Engineer: The target is a ketosteroid isomerase-related protein from Actinomycetota. Its site spans helices, strands and loops, and the binder is a nanobody.

Target sequence: MDAVEIVRRSYEAFARGDMDAVVADMHDNIEWQQAQGLPHGGTYHGLAEVRRNVFDPLDRDWWSEFSALPDEFLDAGAEVVVLGRYRGTARQTGKRLDVPFVHVWSLRAGKAWRFRQFLDTRGWVEALAPNR

Starting nanobody: EVQLLESGGGLVQPGGSLRLSCAASGFGQFVMTLSWVRQAPGKGPEWVSAIYWKDGSTDYADSVKGRFTISRDNSKNTLYLQMNSLRAEDTAVYYCAKNWDRYTGDPVYRGQGTLVTVSS

The two are predicted to dock like this:
Amino acid sequence: MDAVEIVRRSYEAFARGDMDAVVADMHDNIEWQQAQGLPHGGTYHGLAEVRRNVFDPLDRDWWSEFSALPDEFLDAGAEVVVLGRYRGTARQTGKRLDVPFVHVWSLRAGKAWRFRQFLDTRGWVEALAPNR
Amino acid sequence: EVQLLESGGGLVQPGGSLRLSCAASGFGQFVMTLSWVRQAPGKGPEWVSAIYWKDGSTDYADSVKGRFTISRDNSKNTLYLQMNSLRAEDTAVYYCAKNWDRYTGDPVYRGQGTLVTVSS
Repeated sequence: MDAVEIVRRSYEAFARGDMDAVVADMHDNIEWQQAQGLPHGGTYHGLAEVRRNVFDPLDRDWWSEFSALPDEFLDAGAEVVVLGRYRGTARQTGKRLDVPFVHVWSLRAGKAWRFRQFLDTRGWVEALAPNR
Repeated sequence: EVQLLESGGGLVQPGGSLRLSCAASGFGQFVMTLSWVRQAPGKGPEWVSAIYWKDGSTDYADSVKGRFTISRDNSKNTLYLQMNSLRAEDTAVYYCAKNWDRYTGDPVYRGQGTLVTVSS
């Protein structure tokens, strides 16, 4: 199975909320770099940290509606680069999330060992911020 | 495979009531929000109501507040919309949807819809 299809399946699984399927093609010791401008920005190691610190906050803390919508999958050899948009609605403010992202997946032996997230972090943070 | 299947639509007089159902399957534990959306003839989609799956909190469009109630039966993975005090303006095809973007009207998933006609 090619690297693009492996990565595409994770976005499809995320869209249906199947978190076991999202991580099925990730190494247990994955390095996950969440963009530093986000509230929980930083690097997390292993799937347990990723679930607790990256995925759980999405619905627990921030969003009533949230999608990671891929537009393009670029095969870059050992990496797959995904261009897309985050869209959603902030739970406490009702404000819209609508920001572009780039995700860089590094794969080895058909499994992702590193994920790096880049996005318009200002749009994300402003959606969560109360009106002045 | 993800499926959303709406039912319960029909013809009803103004002031009447209907209860819509949406059977949801193929979704995992990370569902967040399911929504009802409607599309009247000749108009674009209109968001109606949403329920947050984990804690059951709800939100409604101003046009339906006080008349419509969204709910969920967790044991049946079924979403409901109780519609009371129906008006002619409520005539539409009603869809349940996941990841509805209120600005673009582009859900990630929706069903085929169920028609509600409110007419004398």

Analyst: The structures and outcomes here all come from a structure prediction model, so real binding may differ. Numbering runs sequentially along each chain, with no antibody scheme.

Engineer: The first trial changes the binder's tyrosine 109 to glycine, in CDR3. What happens?

Analyst: The substitution is predicted to weaken binding greatly. Tyr109 rests against the target's helical Ala15 and Arg16, and glycine has no side chain to cover them. The variant cannot be placed reliably, so lost packing is only an inferred cause.

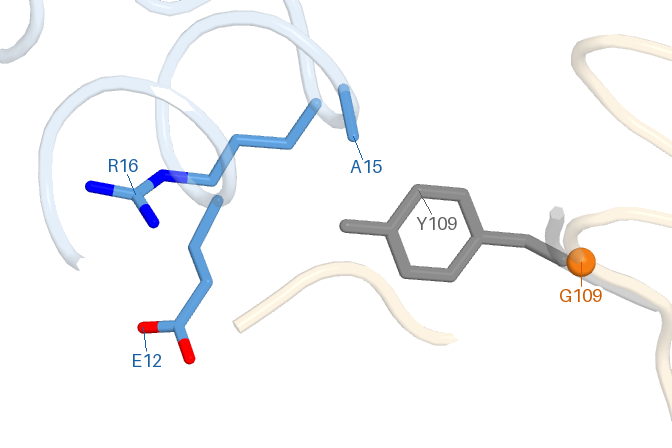
Tyrosine 109 to glycine, overlaid on the earlier pose, with the old side chain gray, the new residue orange and target Glu12, Ala15 and Arg16 blue. These views use one predicted model apiece and draw its polar contacts as dashes; only those that persist from model to model count as bonds in the text.

Engineer: What about aspartate 55 to proline, in CDR2?

Analyst: The modelled interaction gets much weaker. Asp55 forms a salt bridge with target Arg91, while the variant has no dependable binding position. Proline removes the charge and restricts the backbone, and either could be responsible.

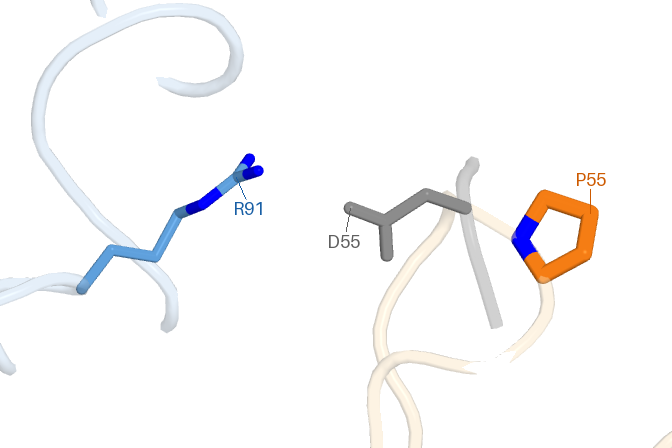
Aspartate 55 to proline, overlaid on the earlier pose beside target Arg91.

Engineer: And tyrosine 52 to arginine, in the same loop?

Analyst: This is predicted to strengthen binding greatly, and the variant becomes the working design. Tyrosine hydrogen bonds to the target's Arg91 and Asp59 backbone, and lies against Ser64 and Arg91. Arginine instead forms a salt bridge with Asp59, which apparently outweighs having the positive Arg91 nearby. Binder Lys54 gives up its own bridge to Asp59, while binder Met32 gains contact with target Trp63.

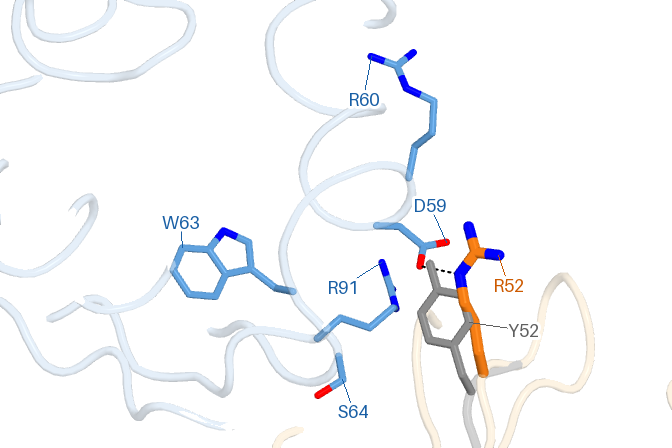
Tyrosine 52 to arginine, with target Asp59, Arg60, Trp63, Ser64 and Arg91.

Engineer: How does phenylalanine 27 to threonine fare, in CDR1?

Analyst: The modelled interaction gets weaker. The ring lies against target Arg16, which the smaller threonine hardly reaches. Binder Met32 also loses its packing against target Asp59, Trp63 and Phe66. Binder Val31 moves onto Asp59 and Phe66 and the Lys54 bridge returns, seemingly without making up the difference.

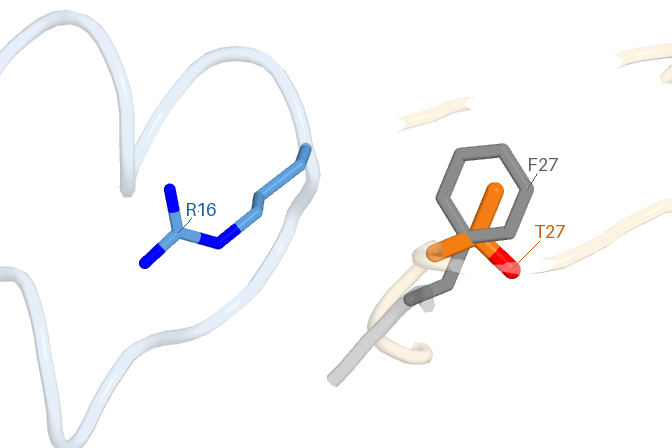
Phenylalanine 27 to threonine, beside target Arg16.

Engineer: What does tyrosine 109 to arginine do?

Analyst: It is predicted to weaken binding sharply. No trustworthy complex emerges, but the substitution would put a positive charge beside target Arg16. Since glycine also fares poorly, the aromatic ring's fit over target Ala15 and Arg16 probably matters.

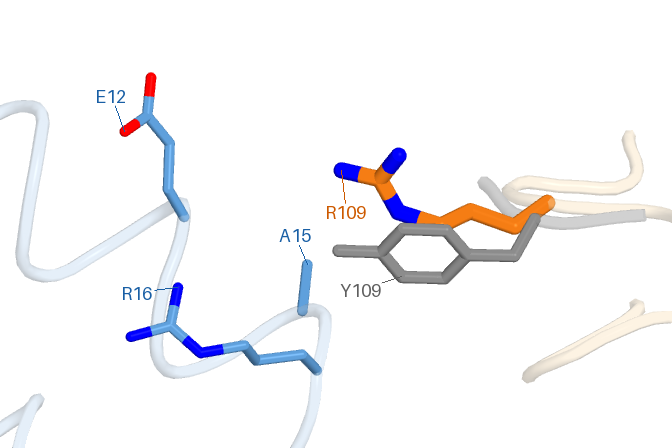
Tyrosine 109 to arginine, overlaid on the earlier pose with target Glu12, Ala15 and Arg16.

Engineer: And threonine 33 to tyrosine, in CDR1?

Analyst: Here the modelled interaction gets weaker. Thr33 hydrogen bonds to the backbone of target Ser64 and touches Glu65, whereas tyrosine keeps only the Glu65 contact. Binder Met32 again loses its packing as Val31 moves in, and binder Arg52 gains contact with Ser64. The bulky ring may be shifting the loop.

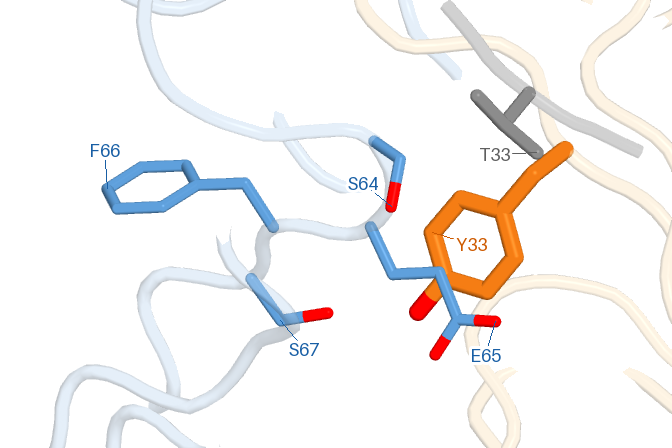
Threonine 33 to tyrosine, with target Ser64, Glu65, Phe66 and Ser67.

Engineer: What comes of glutamine 29 to aspartate, also in CDR1?

Analyst: It is predicted to strengthen binding, so Asp29 joins Arg52 in the working design. Both glutamine and aspartate make a backbone-to-backbone hydrogen bond with target Gly17, so the contacts do not explain the gain.

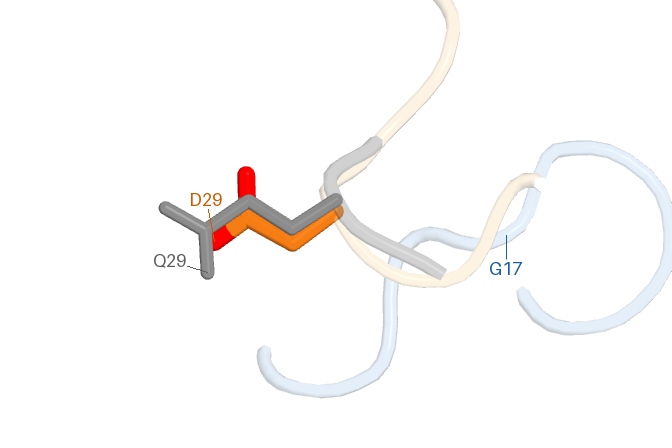
Glutamine 29 to aspartate, beside target Gly17.

Engineer: With Asp29 in place, how does threonine 33 to tyrosine go?

Analyst: The modelled interaction gets far weaker. The hydrogen bond moves from the backbone of target Ser64 to that of Trp63, and the packing from Glu65 to Ser64. Binder Ser35 and the backbone of binder Trp100 lose their hydrogen bonds to Glu65, again suggesting that a large ring disturbs its neighbours.

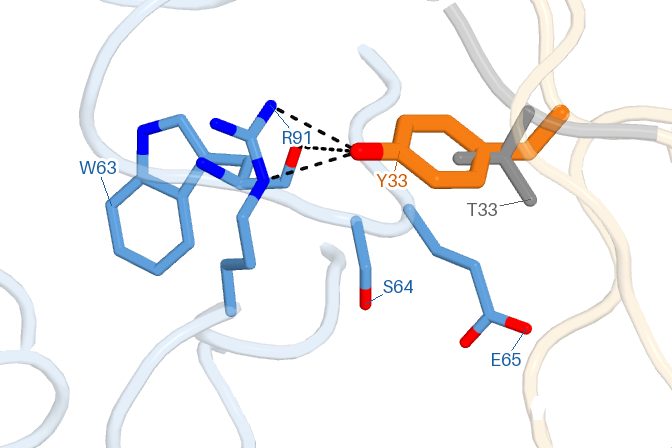
Threonine 33 to tyrosine, with target Trp63, Ser64, Glu65 and Arg91.

Engineer: What about aspartate 29 to glutamate?

Analyst: That is predicted to weaken binding greatly. The backbone bond to target Gly17 survives, but binder Met32 comes away from target Asp59, Trp63 and Phe66. Binder Phe30 picks up target Leu58, and binder Val31 meets target Asp59 and Glu65. With the charge unchanged, the extra length may be what rearranges the loop.

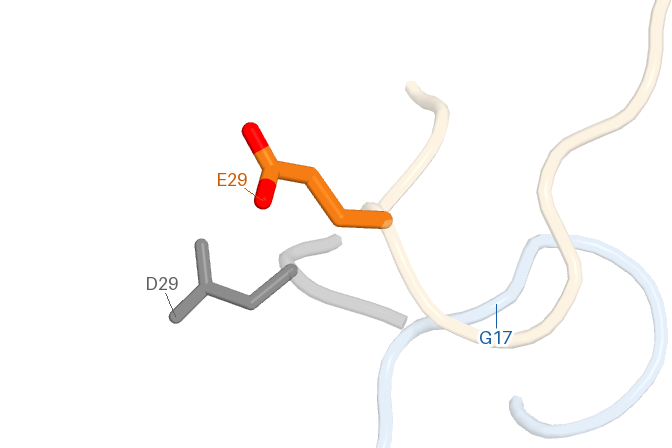
Aspartate 29 to glutamate, beside target Gly17.

Engineer: And threonine 33 to alanine?

Analyst: Predicted binding stays about the same, and the working design keeps threonine. Alanine only grazes target Ser64 and Glu65, and binder Ser35, Lys98 and Trp100 lose hydrogen bonds to the target. New contacts may compensate: binder Asp55 bridges to target Arg91, and binder Asp101 settles against target Arg87 and Gly88. Threonine's own hydrogen bond thus looks dispensable.

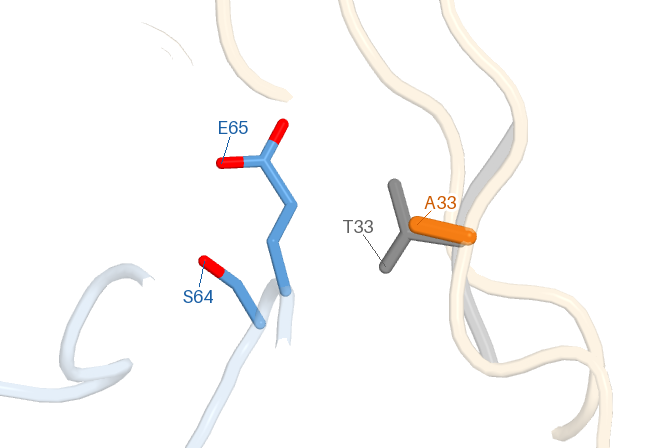
Threonine 33 to alanine, with target Ser64 and Glu65.

Engineer: How about glycine 28 to asparagine, in CDR1?

Analyst: The modelled interaction becomes much weaker. Gly28 hydrogen bonds backbone to backbone with target Arg16, and the variant's placement is uncertain. Glycine allows close approaches and backbone angles that other residues find difficult, which this loop may need.

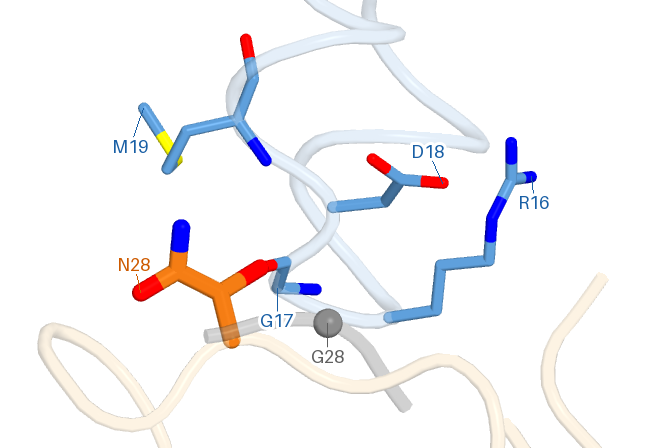
Glycine 28 to asparagine, with target Arg16, Gly17, Asp18 and Met19.

Engineer: In CDR3, what follows from aspartate 101 to tyrosine?

Analyst: A large weakening of binding is predicted. Asp101 forms a salt bridge with Arg96 on a target strand, which neutral tyrosine cannot do. With no reliable structure for the variant, lost charge and added bulk are both plausible causes.

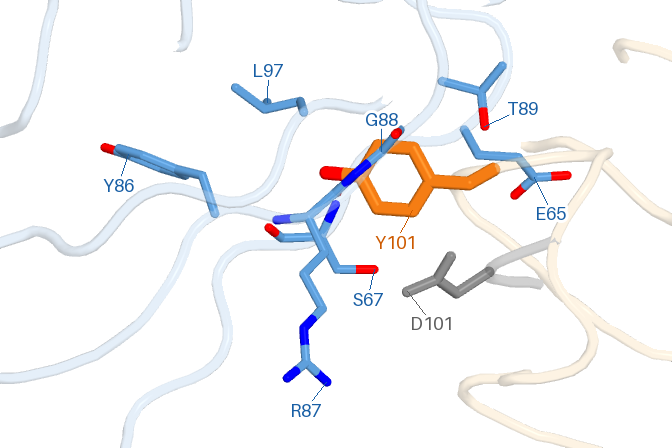
Aspartate 101 to tyrosine, overlaid on the earlier pose with target Glu65, Ser67, Tyr86, Arg87, Gly88, Thr89 and Leu97.

Engineer: And phenylalanine 27 to proline?

Analyst: The modelled interaction gets far weaker. The ring that lies against target Arg16 is gone, and the nanobody finds no convincing position. As with threonine, losing that ring probably hurts, and proline may also distort the backbone leading into binder Gly28.

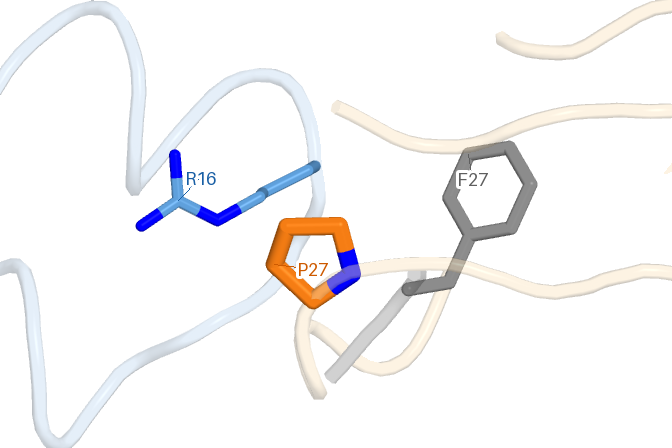
Phenylalanine 27 to proline, overlaid on the earlier pose beside target Arg16.

Engineer: What does arginine 52 to glutamine do?

Analyst: It is predicted to weaken binding substantially. Glutamine hydrogen bonds to target Asp59 and touches Arg91 without charge repulsion, but forms no salt bridge. Both neutral residues, tyrosine and glutamine, trail arginine, suggesting that the charge pairing with Asp59 is what counts.

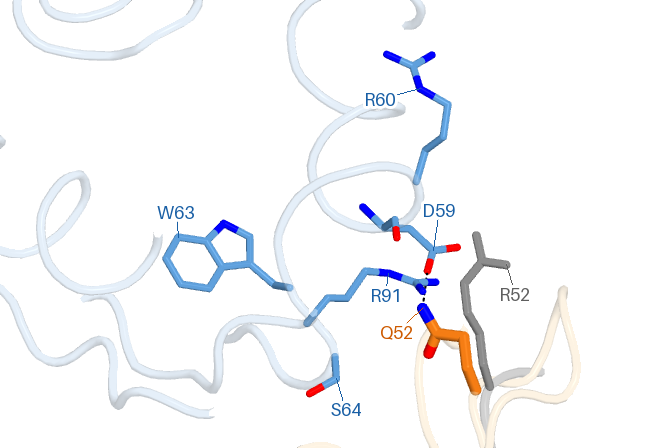
Arginine 52 to glutamine, with target Asp59, Arg60, Trp63, Ser64 and Arg91.

Engineer: What about glycine 26 to arginine, in CDR1?

Analyst: The modelled interaction weakens greatly. Gly26 only brushes target Arg16, and the variant cannot be positioned with confidence. Repulsion between the arginines or lost backbone flexibility could contribute, but the contacts do not settle it.

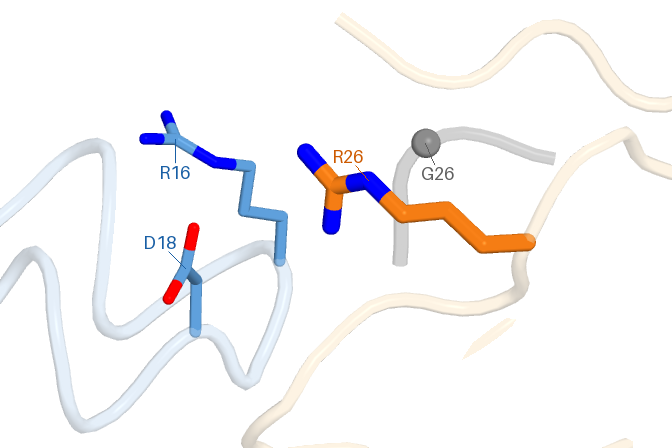
Glycine 26 to arginine, overlaid on the earlier pose with target Arg16 and Asp18.

Engineer: And valine 108 to leucine, in CDR3?

Analyst: The modelled interaction gets stronger, and Leu108 enters the working design. Valine scarcely reaches target Ala15, Ser67 and Leu69, while the longer leucine nestles against Ala15 and Leu69. Binder Asn99 also gains a hydrogen bond to the backbone of target Phe66. Better coverage of this hydrophobic patch is the likely benefit.

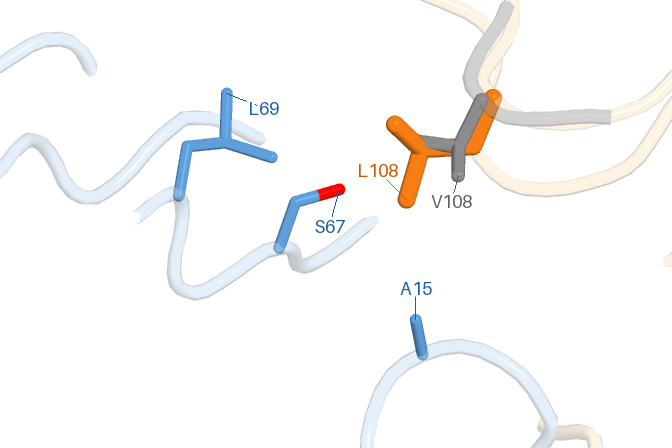
Valine 108 to leucine, with target Ala15, Ser67 and Leu69.

Engineer: How does glycine 28 to aspartate fare?

Analyst: It is predicted to weaken binding sharply. The backbone bond to target Arg16 remains, but the new negative charge sits near target Asp18. Binder Asp29 and Trp100 lose their backbone bonds to target Gly17 and Glu65, respectively, although binder Phe30 and Arg52 gain contacts. Repulsion may contribute, but neutral asparagine also fares poorly, which points to a need for glycine itself.

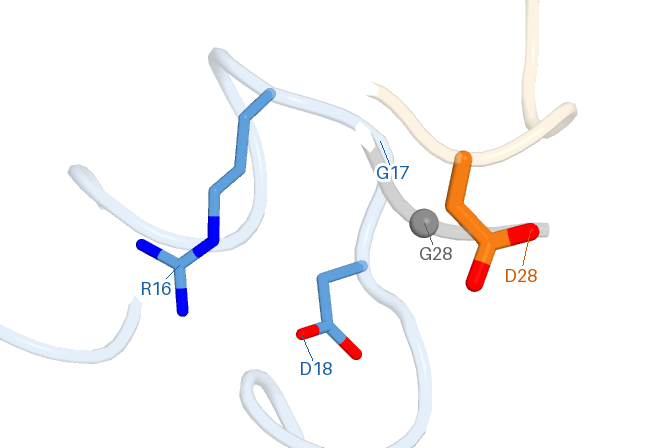
Glycine 28 to aspartate, with target Arg16, Gly17 and Asp18.

Engineer: And threonine 33 to serine?

Analyst: The modelled interaction is essentially unchanged, so threonine stays. Serine keeps the hydrogen bond to the backbone of target Ser64 but loses the packing against Glu65. Together with alanine and tyrosine, this suggests that small size matters more than either contact.

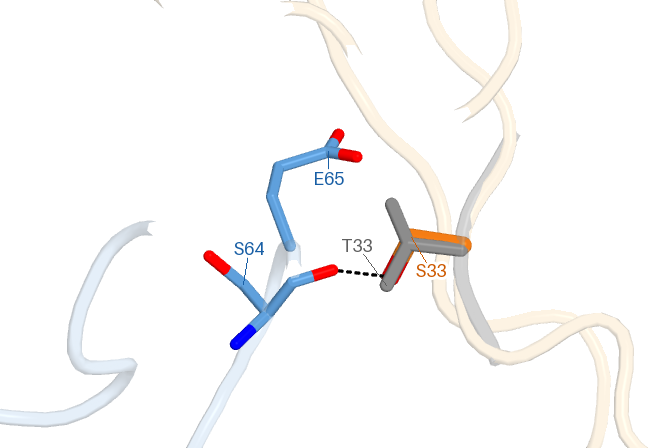
Threonine 33 to serine, with target Ser64 and Glu65.

Engineer: Which design comes out best overall?

Analyst: The one combining tyrosine 52 to arginine, glutamine 29 to aspartate and valine 108 to leucine. It is predicted to bind far more strongly than the starting nanobody, and its interface is modelled with confidence.

Its sequence: EVQLLESGGGLVQPGGSLRLSCAASGFGDFVMTLSWVRQAPGKGPEWVSAIRWKDGSTDYADSVKGRFTISRDNSKNTLYLQMNSLRAEDTAVYYCAKNWDRYTGDPLYRGQGTLVTVSS

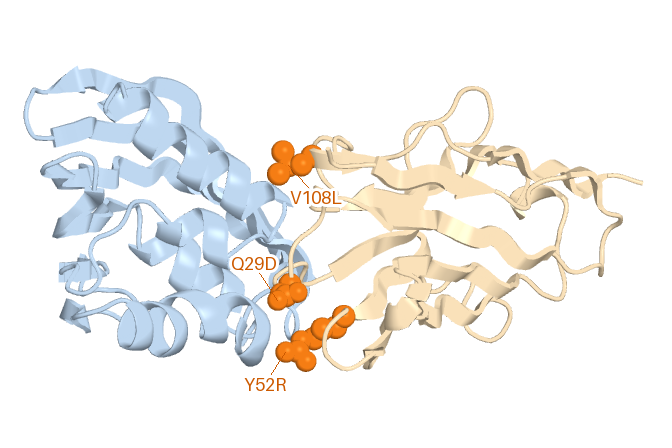
The whole final complex, with the target pale blue, the binder pale orange and the side chains that differ from the start as orange spheres.

Engineer: So what does this target want from a binder?

Analyst: Around target Ala15 and Arg16, the predictions favor aromatic rings at binder positions 27 and 109, plus a leucine at 108 that also reaches target Leu69. They favor glycines at 26 and 28 and a short aspartate at 29, where CDR1 follows the backbone of target Arg16 and Gly17. Binder Phe30 and Met32 supply hydrophobic packing, though no trial changes them directly.

For charge, they favor arginine at binder position 52 facing target Asp59, and aspartate at 101 facing target Arg87 and Arg96. Binder position 33 does best when small, as threonine, serine or alanine. In the binder, they argue against proline at 27 or 55, tyrosine at 33 or 101, glutamate at 29, and new charges beside like charges on the target, as at 26, 28 and 109.